# Designing a minibinder against a helical face of a Halomicrobium protein

The binder covers a mostly helical surface of a predicted transcriptional regulator from Halomicrobium zhouii. That surface, spanning the first and last helices of the target sequence, mixes hydrophobic side chains with charged ones. The binder has 80 residues and three helices.

Target sequence: MGMDRLADQVEKERRDVAIFRAVIEHGPIDIASLAAETDLPEHKVRQSVRMLENDGVVEPSQQGTVPPADVEDQVAAINEGVDHLVDRVEELRSVFSEDVQD

Starting binder: PNFLFRIFRLLRRILKYILNELRKSNDDDGSDGFDDDIIDFLQDIIDDIDSFLADKGATVPPDTLEQFVSIMSYFVSVFS

The two are predicted to dock like this:
């Protein structure tokens, strides 16, 4: 029940992030093209697209999956709290990496 | 209900798991203050995440999400 279940969930999020990036960079893009772009099976791509649509970060269209109309506003709104959190978590990783190397 | 919140909840669960494991180790061994400093730092990060989740998320660039996923992958690998 411990870290193995969490590792599976991390892999799911990694796929979702890869699909999200591909839609932002290449949209409109269909499922087959997303699968080719991300090197994922089409059924995993459909799952990720469905989750990302539910999250409101991608949208369906006649030409395939597209970024939402306000994507530039979402991406441009860099949150100082999020940047600070990235820095804090990277610092934590560095501390653990030094201990492991000892 | 957005994507960033899902990632932060997962990160929080991973860090909480690690925190609990470190606290168990300290209880068993009576570890010195070095482990306490790491525990305090880890708890502070968990509190930061909780504050962010309470505040409402905006989405962030894919590069930032990839950084969080990379960090989560590291921790699950080390503590597996």
């Amino acid at each position: 029940m411990g870290m193995d279940r969490l590792a599976d969930q991390v892999e799911k999020e990694r796929r979702d992030v890869a699909i999200f990036r591909a839609v932002i960079e290449h949209g409109p893009i269909d499922i087959a093209s997303l699968a080719a772009e991300t090197d994922l099976p089409e059924h995993k791509v459909r799952q990720s697209v469905r989750m990302l649509e539910n999250d409101g970060v991608v949208e369906p269209s006649q030409q395939g999956t597209v970024p939402p109309a306000d994507v530039e506003d979402q991406v441009a709104a860099i949150n100082e709290g999020v940047d600070h959190l990235v820095d804090r978590v990277e610092e934590l990783r560095s501390v653990f990496s030094e201990d492991v190397q000892d | 209900p957005n994507f960033l919140f899902r990632i932060f909840r997962l990160l929080r669960r991973i860090l909480k798991y690690i925190l609990n494991e470190l606290r168990k180790s300290n209880d068993d061994d009576g570890s010195d203050g070095f482990d306490d400093d790491i525990i305090d730092f880890l708890q502070d990060i968990i509190d930061d995440i909780d504050s962010f989740l309470a505040d409402k998320g905006a989405t962030v660039p894919p590069d930032t999400l990839e950084q969080f996923v990379s960090i989560m992958s590291y921790f699950v690998s080390v503590f597996s």

All structures and outcomes here are computed, with each edit's effect inferred from a predicted complex rather than measured. Every round edits the best design so far and is compared with it.

## Round 1: Positions 3, 6 and 8

With Phe3 to Glu, Arg6 to Val and Phe8 to Leu, predicted association is strongly disfavored, and the binder has no reliable placement. In its first helix, Phe3 originally lies against target Val17, Phe20 and Leu52, Arg6 pairs with target Glu13, Asp16 and Asp55, and Phe8 touches target Val82 and Leu85. Trading a ring and a positive charge for an acid and a valine probably suits this greasy, acid-rimmed patch poorly.

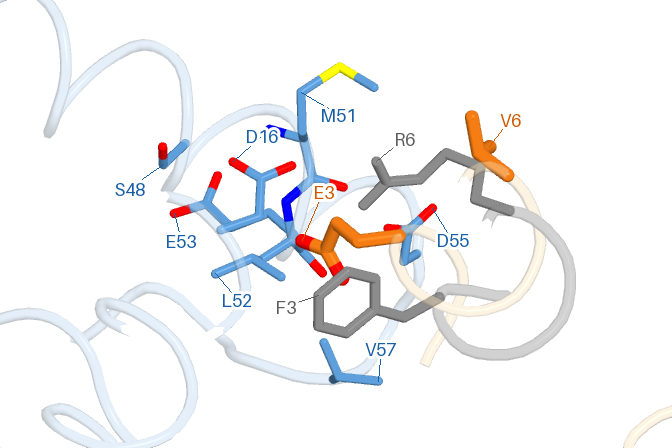
Phe3 to Glu and Arg6 to Val, overlaid on the earlier pose near target Asp16, Leu52 and Asp55, with old side chains gray, new ones orange and target residues blue. The close-ups each come from a single predicted structure, whose polar contacts are dashed; the description keeps to bonds found in a majority of the models.

## Round 2: Position 69

Val69 to Leu produces no net change in predicted binding. Both side chains reach from the binder's third helix to target Glu13, Arg14 and Val17, so the extra carbon finds no new partner. Valine stays.

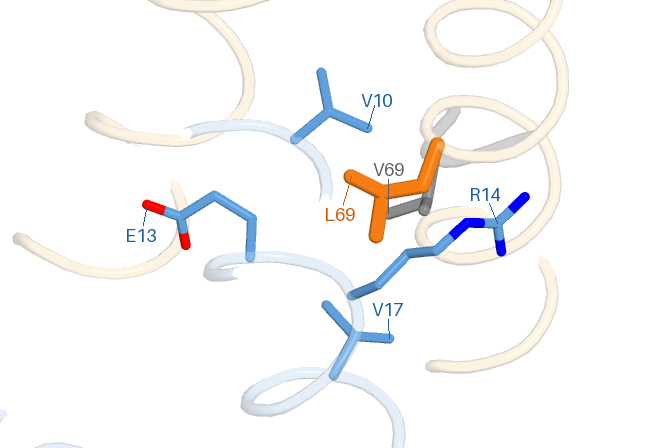
Val69 to Leu beside target Glu13, Arg14 and Val17.

## Round 3: Positions 7, 41 and 52

Together, Ile7 to Met, Phe41 to His and Phe52 to Leu leave predicted affinity about unchanged. Binder Met7 keeps isoleucine's contact with target Glu13. In the binder's second helix, His41 gives up the phenylalanine's contacts with target Arg88, Glu91 and Leu92, while Leu52 shifts from target Val82 to Gly81 and Leu85. Either these rings are dispensable or the effects cancel. The edits are not kept.

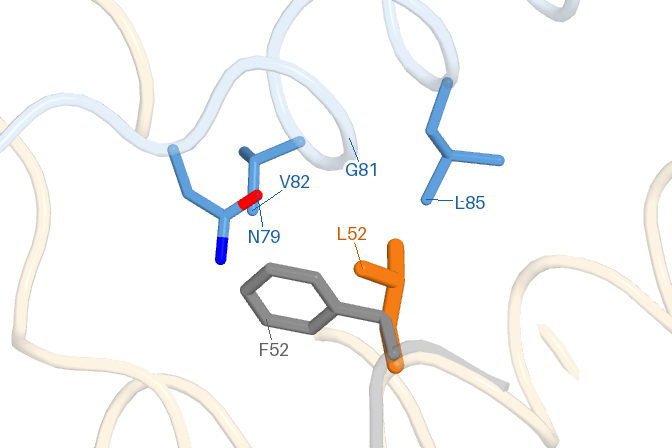
Phe52 to Leu near target Gly81, Val82 and Leu85.

## Round 4: Positions 3, 76 and 79

If the binder takes on Phe3 to Val, Val76 to Ile and Phe79 to Asn, its modelled engagement is severely impaired, leaving no dependable pose. Binder Val76 had nestled against target Met3, Leu6 and Ala7, and binder Phe79 against target Phe96. Losing two aromatic rings may remove too much hydrophobic surface, though crowding at position 76 could also contribute.

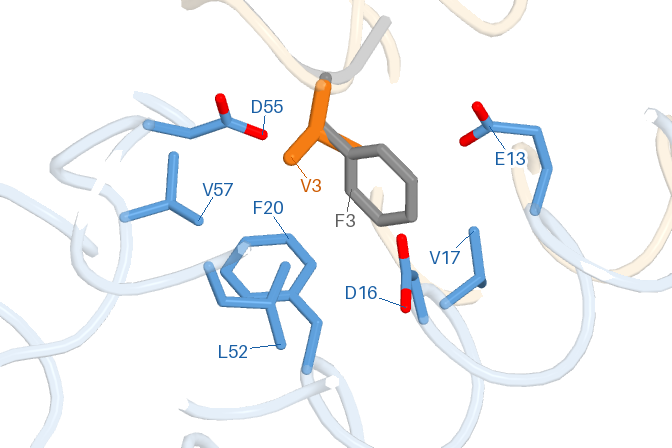
Phe3 to Val near target Val17, Phe20 and Leu52.

## Round 5: Position 34

Once Phe34 to Val is made, the binder is predicted to grip about as tightly as before. This loop residue loses its contact with target Asp99 and finds no replacement, suggesting that the contact contributes little. Phenylalanine remains.

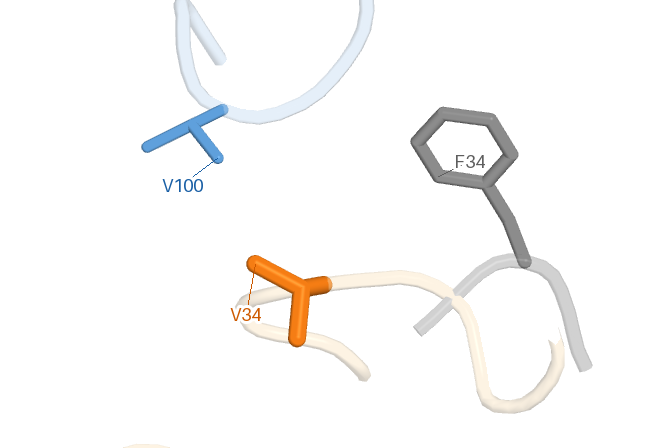
Phe34 to Val near target Val100, with the old binder overlaid on the new pose.

## Round 6: Positions 1, 14 and 52

For the binder carrying Pro1 to His, Ile14 to His and Phe52 to Thr, predicted association is heavily disfavored and the pose becomes uncertain. Binder Pro1 only grazed target Asp55, but Ile14 rested on target Leu6 and Phe52 on target Val82. Making both hydrophobic contacts more polar is a plausible cause, although no edit is isolated.

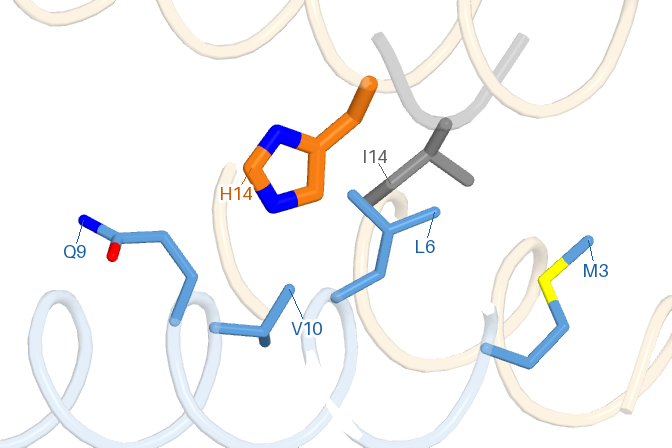
Ile14 to His near target Met3, Leu6 and Val10.

## Round 7: Positions 10, 41 and 61

Introducing Leu10 to Asn, Phe41 to His and Pro61 to Ser produces a loss in predicted binding. Binder Asn10 hydrogen-bonds to target Glu13 but abandons leucine's contacts with target Gln9 and Val10. Binder His41 retains only target Leu92, and Ser61 scarcely reaches target Val75, which proline had touched. Since His41 was tolerated in round 3, suspicion falls on the other two. A new hydrogen bond may not repay lost packing.

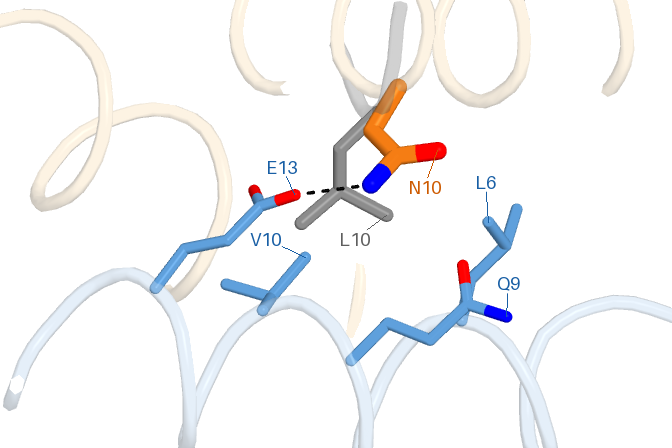
Leu10 to Asn beside target Gln9, Val10 and Glu13.

## Round 8: Position 76

Val76 to Trp sharply lowers predicted affinity, and no trustworthy complex emerges. This single edit replaces the third-helix valine that fits against target Met3, Leu6 and Ala7. Tryptophan is also hydrophobic, so the likely problem is bulk: there seems to be little room between the helices.

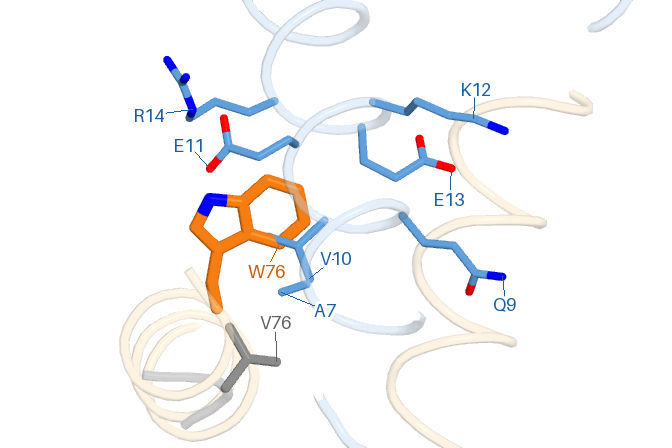
Val76 to Trp, overlaid on the earlier pose near target Ala7, Val10 and Glu11.

## Round 9: Positions 7, 8 and 42

If the binder takes on Ile7 to Arg, Phe8 to Trp and Leu42 to Ile, its predicted engagement is greatly impaired. The edited sites do not explain this. Binder Arg7 adds salt bridges to target Glu13 and Asp16, Trp8 keeps target Val82 and Leu85, and Ile42 closes on target Leu92. However, binder Phe3 loses target Asp16 and Val17, so the larger side chains may unseat the first helix.

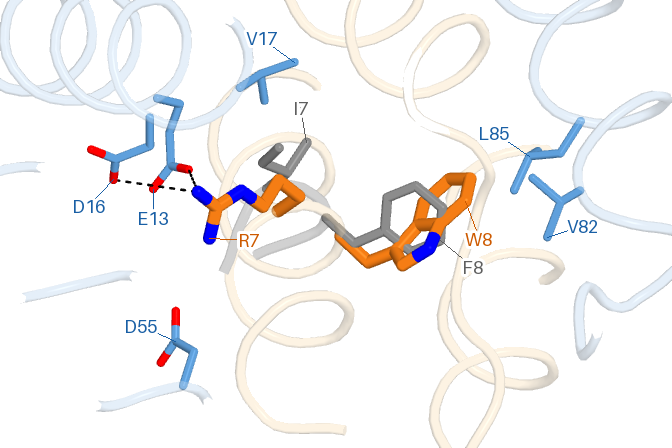
Ile7 to Arg and Phe8 to Trp with target Glu13, Asp16, Val82 and Leu85.

## Round 10: Positions 6, 61 and 74

Once Arg6 to Trp, Pro61 to Ser and Tyr74 to Glu are made, the predicted grip is far looser, with no settled pose. Tryptophan cannot reproduce binder Arg6's salt bridges. Glutamate lacks the ring with which binder Tyr74 lay along target Arg93 while hydrogen-bonding to target Ser97. Either loss could matter, as could the proline's.

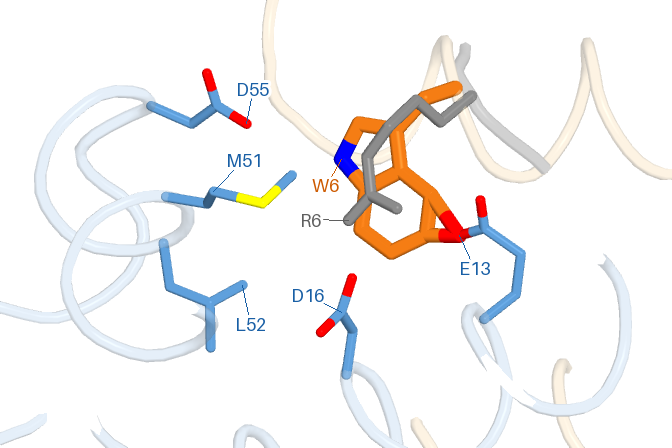
Arg6 to Trp near target Glu13, Asp16 and Asp55.

## Round 11: Positions 2, 60 and 69

With Asn2 to Leu, Val60 to Ile and Val69 to Thr, predicted association is disfavored. Binder position 2 still skims target Asp55, and loop position 60 still meets target Val82. Binder Thr69 keeps target Arg14 and Val17 but loses Glu13, and binder Arg6 drops its salt bridge to target Asp55. That lost pairing, or a hydroxyl in a packed site, may account for the decline.

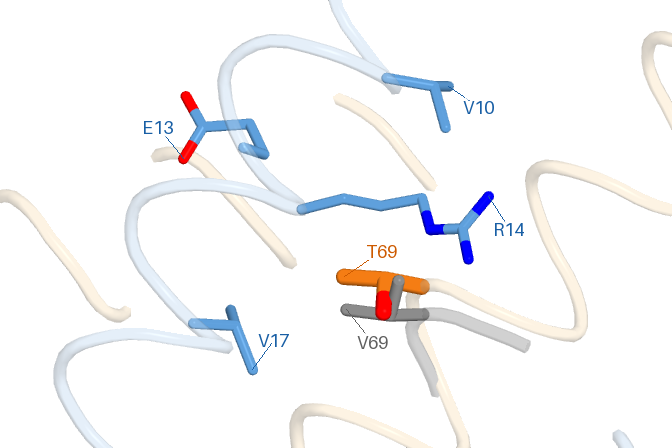
Val69 to Thr beside target Glu13, Arg14 and Val17.

## Round 12: Positions 48, 62 and 73

Introducing Asp48 to Glu, Pro62 to Leu and Ser73 to Glu produces a gain in predicted binding. Binder Glu48 keeps the salt bridge to target Arg88 and, being longer, also reaches target Leu85 and hydrogen-bonds to His84. Binder Leu62 covers target Phe20 and Arg21, as proline did. Where serine hardly met target Val10, binder Glu73 lies against it and pairs with target Arg14, which also gains a hydrogen bond from binder Ser70. Better polar pairing is a reasonable explanation, but credit is shared. All three edits carry forward.

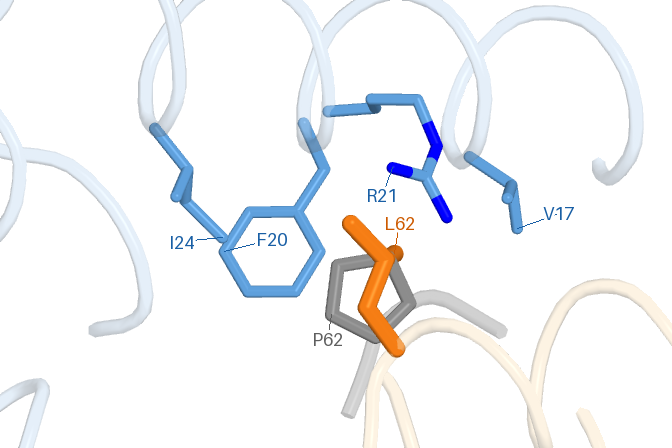
Pro62 to Leu beside target Phe20, Arg21 and Ile24.

## Round 13: Position 71

Ile71 to Phe raises predicted affinity. Isoleucine touched target Val89 and Glu90, and the ring extends that coverage to Val86 and Arg93. Nearby binder Phe75 also gains target Val89. The broader side chain apparently fills available space along the target's last helix, and it is kept.

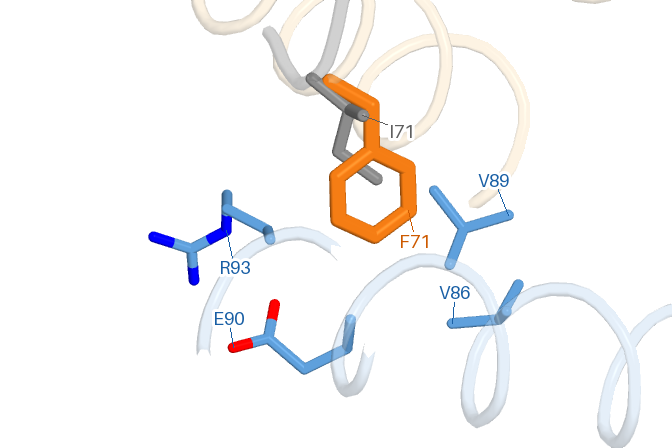
Ile71 to Phe against target Val86, Val89, Glu90 and Arg93.

## Round 14: Positions 1, 6 and 10

If the binder takes on Pro1 to Ser, Arg6 to Trp and Leu10 to Ser, its modelled engagement is badly impaired, without a credible pose. Binder Arg6's charge again disappears from the acidic patch, and serine is probably too small and polar to replace leucine against target Gln9 and Val10. Every variant lacking Arg6 has fared very poorly, though always with other edits.

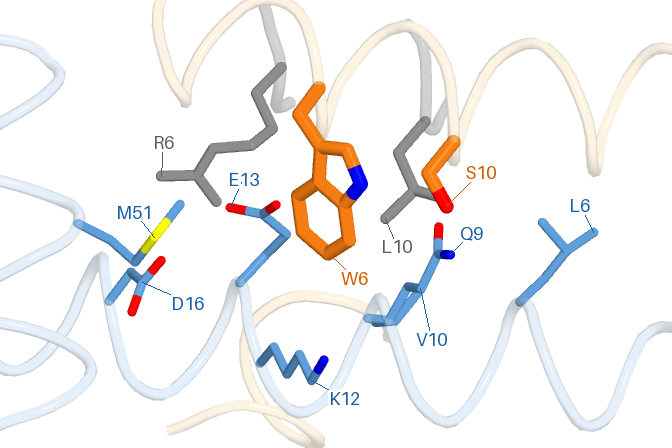
Arg6 to Trp and Leu10 to Ser, overlaid on the earlier pose near target Val10, Glu13 and Asp16.

## Round 15: Positions 1, 21 and 69

Once Pro1 to Ser, Glu21 to Asp and Val69 to Ile are made, the binder is predicted to grip more tightly. Binder Ser1 only brushes the target, and position 21 has no lasting contact either way. Binder Val69 by now touches only target Arg14, and isoleucine recovers Glu13 and Val17. This makes it the likeliest contributor, although leucine met the same residues without benefit in round 2. All three edits are kept.

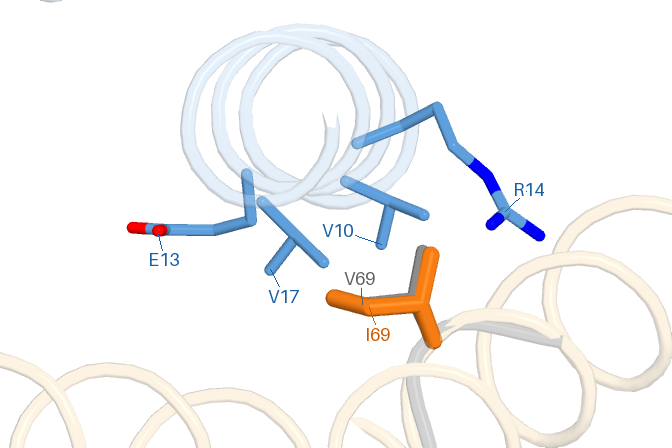
Val69 to Ile beside target Glu13, Arg14 and Val17.

## Round 16: Position 42

For the binder carrying Leu42 to Val, predicted association is on par with the best design so far. Valine sits against target Leu92, which leucine only grazed, and binder Glu48 adds contacts with target His84 and Leu85. These additions bring no evident benefit, and leucine stays.

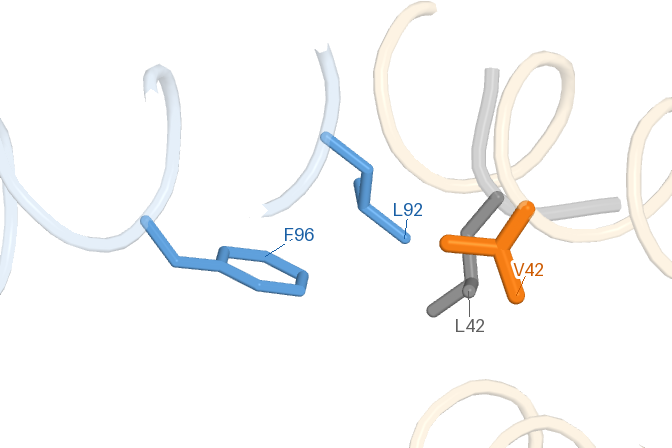
Leu42 to Val near target Leu92 and Phe96.

## What this target wants

The best design overall comes from round 15 and includes the edits of rounds 12 and 13. It is predicted to bind far better than the start, with a confidently modelled interface.

Final binder: SNFLFRIFRLLRRILKYILNDLRKSNDDDGSDGFDDDIIDFLQDIIDEIDSFLADKGATVPLDTLEQFISFMEYFVSVFS

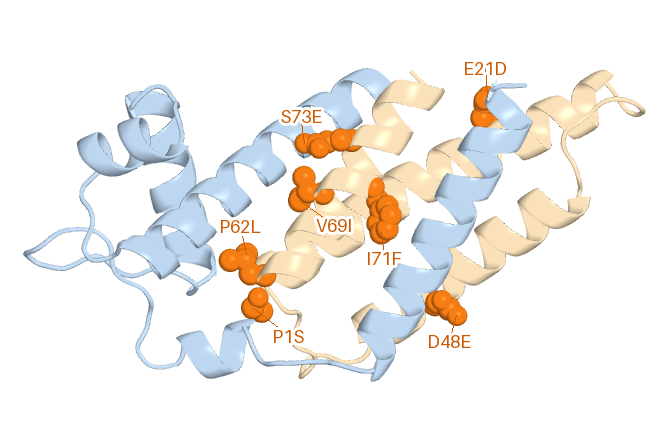
The final complex, with the target pale blue, the binder pale orange and side chains changed from the start as orange spheres.

The predictions favor hydrophobic coverage of both terminal helices of the target, matched to the space available. The clearest evidence comes from single edits: binder position 71 prefers phenylalanine to isoleucine over target Val86 and Val89, while position 76 prefers compact valine to tryptophan beside target Ala7.

Grouped edits suggest, less firmly, keeping binder Phe3 against target Phe20 and Leu52, aliphatic side chains at binder positions 10, 14 and 69, and binder Tyr74 and Phe79 near target Arg93 and Phe96. They also favor complementary charges: binder Arg6 facing target Glu13, Asp16 and Asp55, and glutamates at binder positions 48 and 73 facing target Arg88 and Arg14. Binder positions 34 and 42 both tolerate valine.

The predictions argue against removing Arg6's charge, putting polar groups into hydrophobic contacts and forcing large rings into tight sites. Even a new salt bridge or hydrogen bond can accompany weaker predicted binding when existing packing is lost.